The target is the bacterial peptidoglycan-associated protein.

Target sequence: MTTAVSAPPPAPAPAPPPAPAPAPVVPPPPPTVAPAPAPAPPPAPAPAPAPGPAPAREYTANAALADVHFDFDKAVIRRGDVKILDASAGWLKANPEQLLLIEGHCDERGTNEYNLALGERRAKAAMSYLVSRGVQASRITLISYGKERPLCTEKAERCWAQNRRDHFLVKAR

Starting minibinder sequence: MILIGTRELRVRYRGRDYRLRIRFYLLDNGELLIEIGLRIRDGDRLRYYSPFFPVPINSISEEELDREIERRAYEFLREVLD

Structure prediction before any mutation:
């Protein structure tokens, strides 16, 4: 006599998400610059700021910049990780010569394209928080690896929870 | 910061076409911040990169802004792909 078990296992990986659900963007006019063909050559423009760093080369980890982690299929900063980002923002403001690379990572579940977008959202969530705490956005570059750079490969929640993270790297400018 | 616009920019670099997603943000201090988003496909591997740069509000025409975005996009592609 077999008794049915009523407690199903935790939810499996979801189906691929809908393709892009971009946040509603107010269709703003771009900054309206009233073009008037002005007389005389204009004064020198403000100097262009230096471009931000691009690739992961030469970026290294720093103990002051701990990882933050995410719940399954979420890109919301956990309440407990807000304190980590506050400390990171403080360190970055005390070290203004440092450029920051934020890596968004996912666990293995879902498609490559789905996880690329999820990693982007996770990295952007951390960046948005750091900017709100006074870190200049021009010091920050994001990368999403999606699910391509796992810390571990076991098919278990203990491993998946570790892979759902943002990782932070720095280099001197 | 508040997302206020999105555009696509196509750039040819070393014989390949790249589609860059350009996003415009309004910062709390009134400055405009530009995100240049790049997706790179290498076989079945995908990566996404996005540097940011600010734009002085009072010193640039729309045409100058477009050229500056293109210039930075080209420089960014060079740094990522070289």
């Amino acid at each position: 006599m077999t008794t049915a078990v009523s407690a199903p296992p935790p939810a499996p990986a979801p189906a691929p998400p809908p393709a892009p659900a971009p946040a509603p963007v107010v269709p703003p006019p771009p900054p309206t610059v009233a073009p008037a063909p002005a007389p005389a050559p204009p004064p020198a423009p403000a100097p262009a700021p230096a471009p931000g760093p691009a690739p992961a080369r030469e970026y290294t980890a720093n103990a002051a910049l701990a990882d933050v982690h995410f719940d399954f299929d979420k890109a919301v900063i956990r309440r407990g990780d807000v304190k980590i980002l506050d400390a990171s923002a403080g360190w970055l403001k005390a070290n203004p010569e440092q450029l920051l690379l934020i890596e968004g990572h996912c666990d293995e579940r879902g498609t490559n394209e789905y996880n690329l977008a999820l990693g982007e959202r996770r990295a952007k969530a951390a960046m948005s928080y750091l900017v709100s705490r006074g870190v200049q956005a021009s010091r920050i570059t994001l990368i999403s690896y999606g699910k391509e750079r796992p810390l571990c490969t076991e098919k278990a929640e203990r491993c998946w929870a570790q892979n759902r993270r943002d990782h932070f790297l720095v280099k001197a400018r | 910061m508040i997302l206020i616009g999105t555009r696509e920019l196509r750039v040819r670099y070393r014989g390949r076409d790249y589609r860059l997603r350009i996003r415009f943000y309004l910062l709390d201090n009134g400055e405009l911040l530009i995100e240049i988003g790049l997706r790179i496909r290498d076989g079945d591997r995908l990566r996404y990169y996005s540097p940011f740069f600010p734009v002085p509000i009072n010193s640039i025409s729309e045409e100058e802004l477009d050229r500056e975005i293109e210039r930075r996009a080209y420089e960014f592609l060079r740094e990522v792909l070289d």

Every structure and every effect on binding described here comes from computation, not from an experiment.

## Variant 1

True or false: the binder mutations E35->S and E68->R would boost predicted affinity.

Result: False; predicted affinity goes down. On the binder's third strand, E35 forms a salt bridge with target K124, while helix residue E68 has no stable contact. Losing that bridge may be the cost, but the variant cannot be placed reliably on the target.

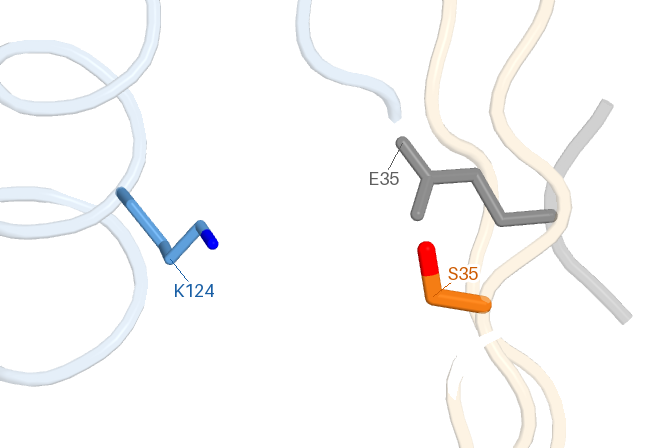
E35->S beside target K124, with the old side chain gray, the new one orange and the target residue blue. The close-ups each come from a single predicted structure, whose polar contacts are dashed; the text follows the consensus of the predictions, so the two can differ.

## Variant 2

What would you expect from L3->S and F52->I in the binder?

Result: Expect roughly unchanged binding. First-strand position 3 makes no lasting contact either way. On the fourth strand, isoleucine keeps F52's packing against target M127 and L142 but loses A137. The binder shifts, and its L46 leaves target E113. This hydrophobic patch seems to accept a nonaromatic partner.

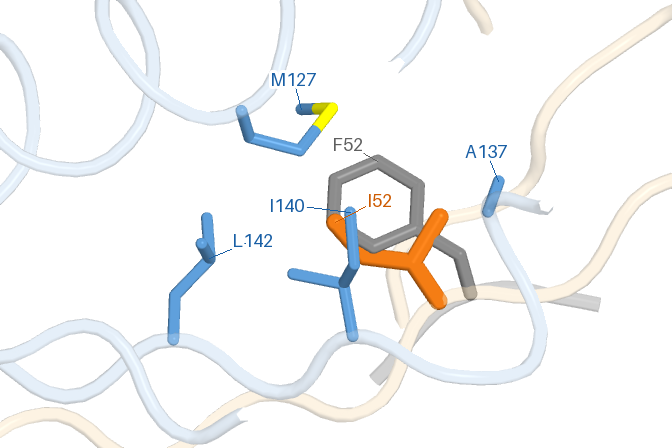
F52->I with target M127, A137, I140 and L142.

## Variant 3

Does a binder with S50->Q and I60->V hold the target more tightly?

Result: Seemingly not; its predicted grip loosens greatly, and no reliable binding mode emerges. Binder S50, on the fourth strand, makes a backbone hydrogen bond with target L142, whereas loop residue I60 has no regular partner. Glutamine may be too long to fit where the strands pair.

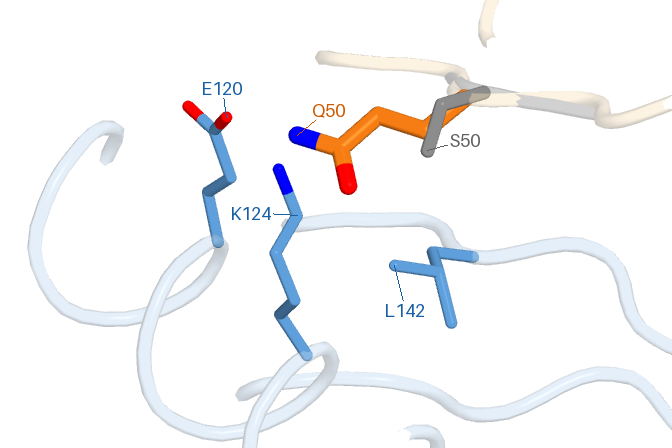
S50->Q with target E120, K124 and L142.

## Variant 4

True or false: a binder with L32->F and F76->E would outperform the best design so far.

Result: False; the two are predicted to tie. Neither third-strand position 32 nor helix position 76 consistently touches the target, before or after. The binder shifts and its Y49 picks up target T141, without evident benefit. The starting design stays.

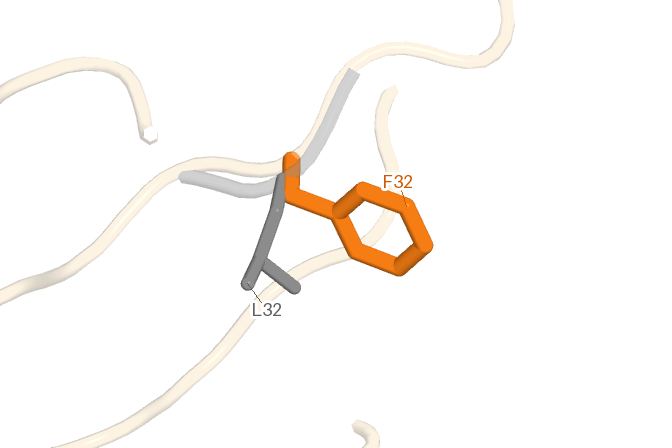
L32->F, with no target residue near enough to draw.

## Variant 5

True or false: R47->S and E62->R would raise the binder's predicted affinity.

Result: True; predicted affinity goes up, and both mutations carry forward. On the fourth strand, binder R47 rests against target Y145 but lies near the positive R149. Serine keeps the packing without the charge, and binder R45 also ceases to crowd R149. Binder Y25, I40 and Y49 gain packing on target K124, P53 and T141, respectively. Reduced repulsion is a plausible cause, though helix mutation E62->R, with no stable contact, is not tested separately.

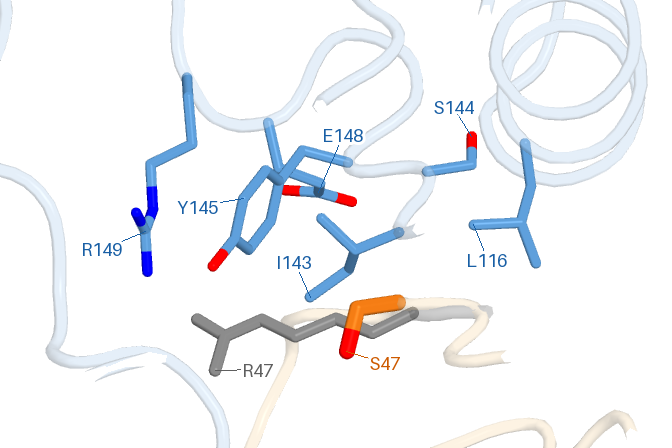
R47->S with target residues including Y145, E148 and R149.

## Variant 6

What would you expect if the binder took on L33->E and R39->I?

Result: Expect much weaker binding, with no dependable modelled complex. Both positions lie on the third strand: L33 packs against target A137, while R39 forms a salt bridge with target E113 and leans on L116. Putting a charge at a nonpolar contact and removing one from an ion pair could both hurt.

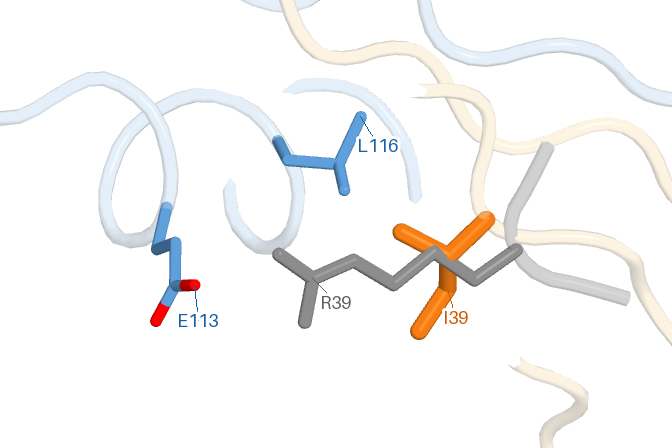
R39->I with target E113 and L116.

## Variant 7

Do L33->F and Y49->W tighten the binder's hold?

Result: Seemingly not; the modelled hold is far looser. Binder position 33 loses target A137. On the fourth strand, Y49 lies against target P55, T141 and I143, whereas tryptophan hydrogen-bonds to E120 and pairs its backbone with L142. The binder moves, and its I40 leaves target P53. The larger rings may force a poorer strand alignment.

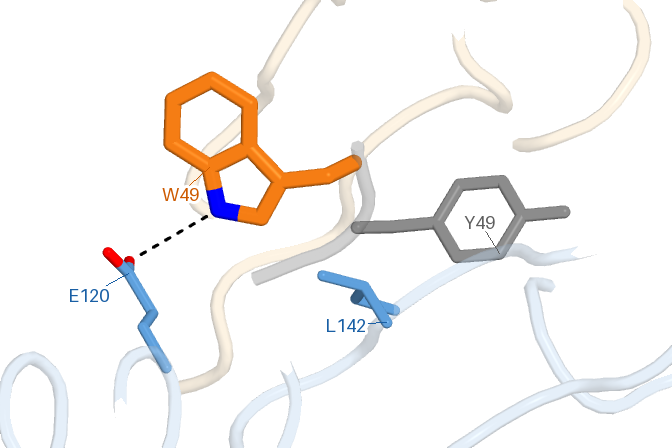
Y49->W with target E120 and L142.

## Variant 8

True or false: a binder with L46->Y and S50->G would beat the best design so far.

Result: False; it is predicted to underperform badly, and its placement is uncertain. Binder L46, on the fourth strand, sits against target L116, where tyrosine may be too bulky. Glycine could still make S50's backbone bond to target L142, but its flexibility may unsettle the strand.

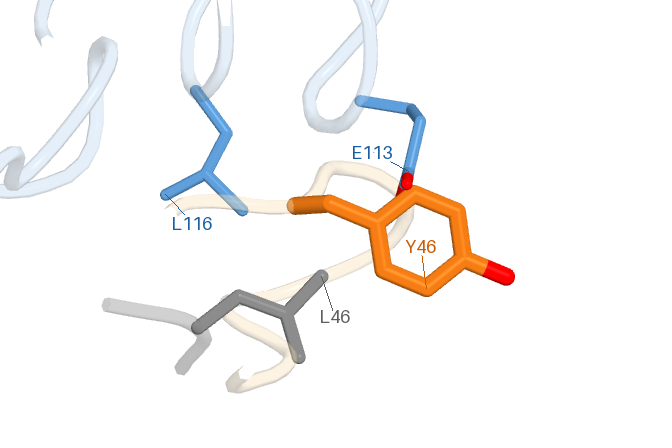
L46->Y with target E113 and L116.

## Variant 9

True or false: Y49->H and S50->A would boost the binder's computed affinity.

Result: True; computed affinity rises, and both mutations are kept. Binder H49 retains target I143 but gives up P55 and T141, while A50 preserves the backbone bond to target L142. Alanine may suit this spot by being small without glycine's flexibility. Yet binder M1, I40 and P54 lose packing, and R45 again approaches target R149, so the contacts do not explain the gain.

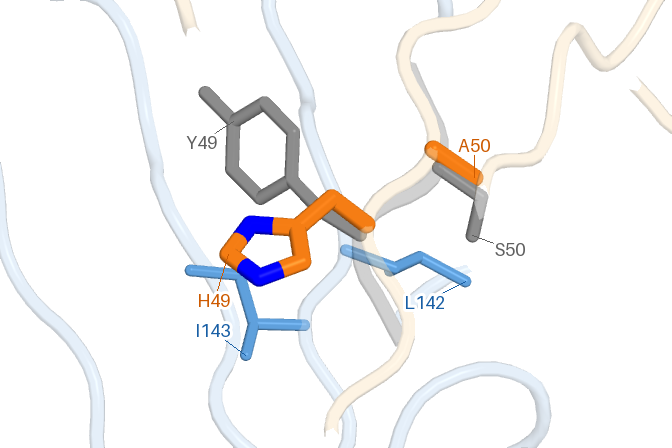
Y49->H and S50->A with target L142 and I143.

## Variant 10

What would you expect from the binder mutations R41->K and F52->V?

Result: Expect far weaker binding. Third-strand R41 forms a salt bridge with target E113, which the shorter lysine does not sustain despite its matching charge. Valine at 52 keeps target M127 but trades L142 for A137 and I140, as the binder shifts and its M1 regains M127. Either loss could be responsible.

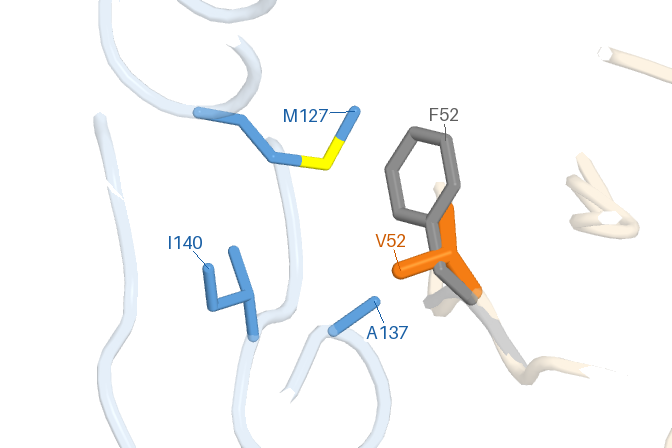
F52->V with target M127, A137 and I140.

## Variant 11

Does the binder grip more tightly with E35->R and L46->I?

Result: Seemingly not; its predicted grip weakens sharply, leaving no trustworthy arrangement to inspect. Reversing binder E35's charge probably turns attraction to target K124 into repulsion. Binder L46 fits against target E113 and L116, and isoleucine, branching nearer the backbone, may fit less well.

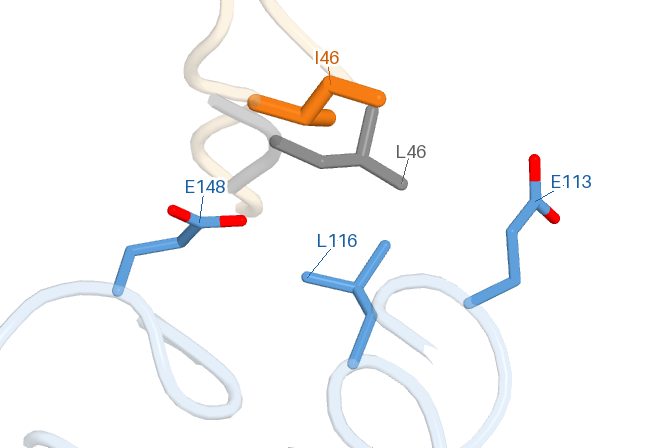
L46->I with target E113, L116 and E148.

## Variant 12

True or false: a binder with R45->E and L46->R would outperform the best design so far.

Result: False; it falls far behind in predicted binding and finds no convincing position. Fourth-strand R45 lies near target R149, which might welcome an acid, but it also touches target E148, which could repel one. Arginine at 46 likewise might attract target E113, yet it replaces a hydrophobic partner for L116.

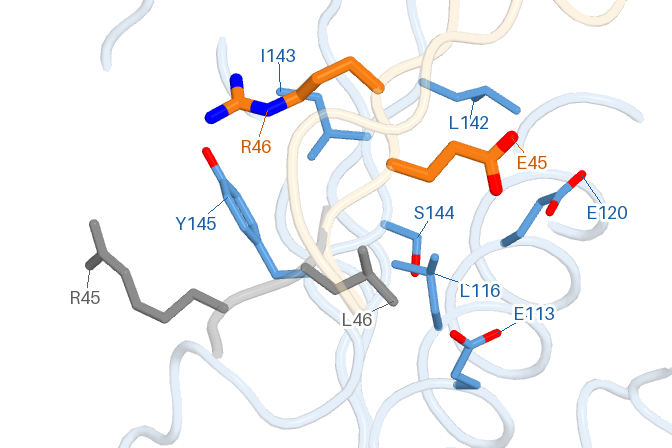
R45->E and L46->R with target residues including E113, L116 and Y145.

## Variant 13

True or false: L33->M and E79->D would increase the binder's modelled affinity.

Result: False; modelled affinity drops steeply. Methionine still meets target A137, and helix position 79 has no persistent contact with either side chain. The binder shifts, bringing its R45 against target R149. These contacts offer no clear reason for so large a loss.

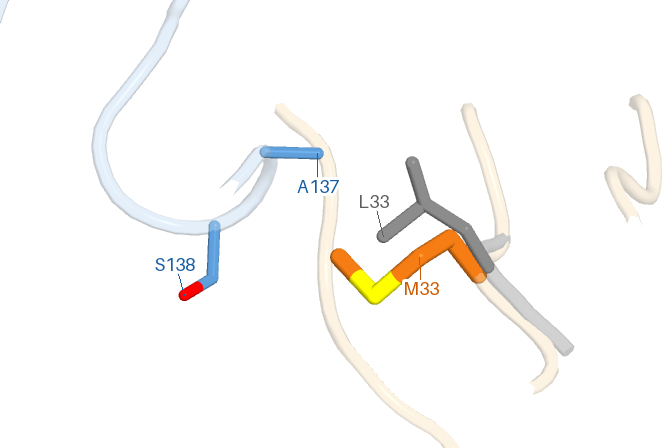
L33->M with target A137 and S138.

## Variant 14

What would you expect if Y25->Q and S47->M were applied to the binder?

Result: Expect much weaker binding. Second-strand Y25 both hydrogen-bonds to target K124 and lies against it, whereas glutamine only grazes it. Binder M47 keeps target Y145, but the binder moves and its R23 loses a salt bridge to target E120. A poorer hold on this target helix may outweigh the like-charge pairs that also separate.

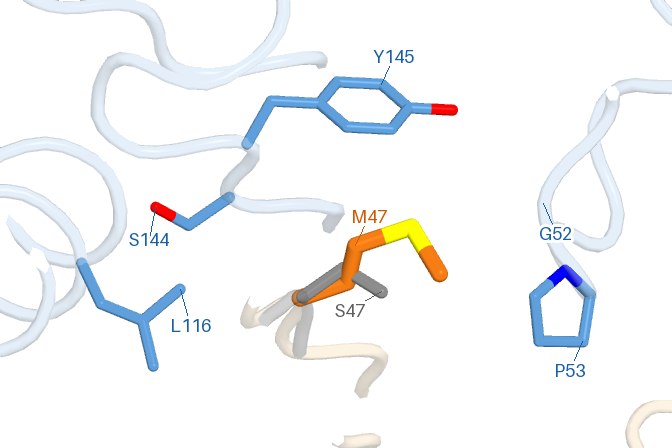
S47->M with target G52, P53, L116, S144 and Y145.

## Variant 15

Does a binder with P51->I and L81->Y hold on more tightly?

Result: Seemingly yes; predicted binding strengthens, and both mutations are kept. Fourth-strand position 51 only brushes target I140 and T141 either way, though replacing proline may regularize the strand. On the binder's helix, L81 has no stable contact, but tyrosine reaches the target's loop at P51 and G52. Binder R16 also gains packing and a hydrogen bond to the backbone of target A48, and binder M1 regains target M127. Aromatic rings sit well against proline, so the loop contact may help, but neither mutation is tested alone.

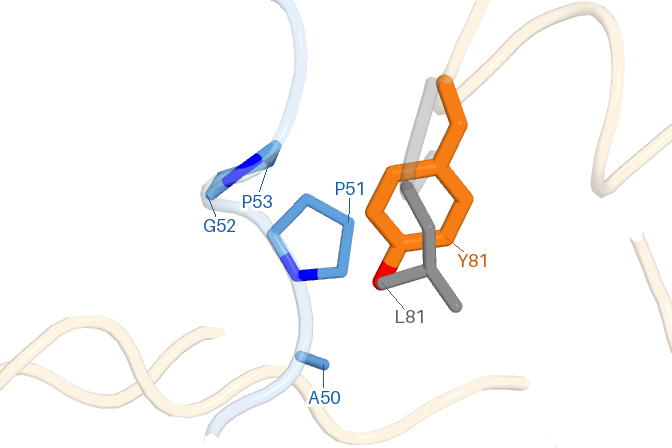
L81->Y with target A50, P51, G52 and P53.

## What does this target want?

The best design overall is variant 15, predicted to bind far better than the start. It carries R47->S, Y49->H, S50->A, P51->I, E62->R and L81->Y.

Final sequence: MILIGTRELRVRYRGRDYRLRIRFYLLDNGELLIEIGLRIRDGDRLSYHAIFFPVPINSISREELDREIERRAYEFLREVYD

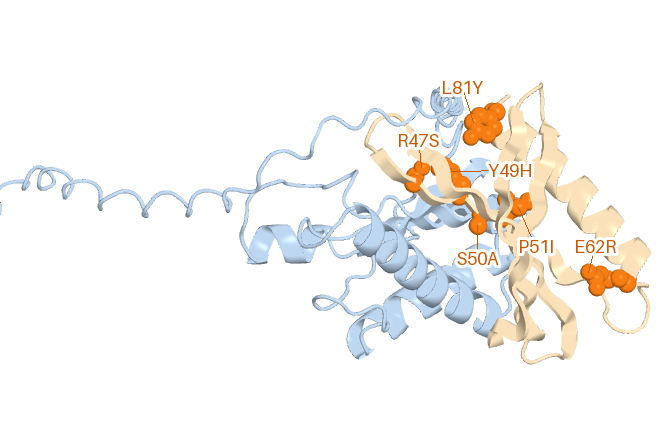
The final complex, with the target pale blue, the binder pale orange and side chains that differ from the start as orange spheres.

Because the mutations come in pairs, preferences at single positions are inferences. The predictions favor a binder strand that pairs with the target's, joining the backbones of binder Y48 and A50 to target S144 and L142. Along it they favor leucine at 46 against target L116, a small neutral residue at 47, a modest ring at 49, alanine at 50 and a sizeable hydrophobic residue at 52 against target M127 and L142.

Around that strand, they favor complementary charges: binder R21 and R23 for target E120, binder E35 with the hydrogen-bonding Y25 for target K124, and binder R39 for target E113. They also favor keeping binder L33 and R41, and having tyrosine at 81 beside the target's proline-rich loop.

The predictions disfavor broken salt bridges, extra positive charge near target R149, glutamine or glycine at binder position 50, and even conservative replacements of binder L33 or L46.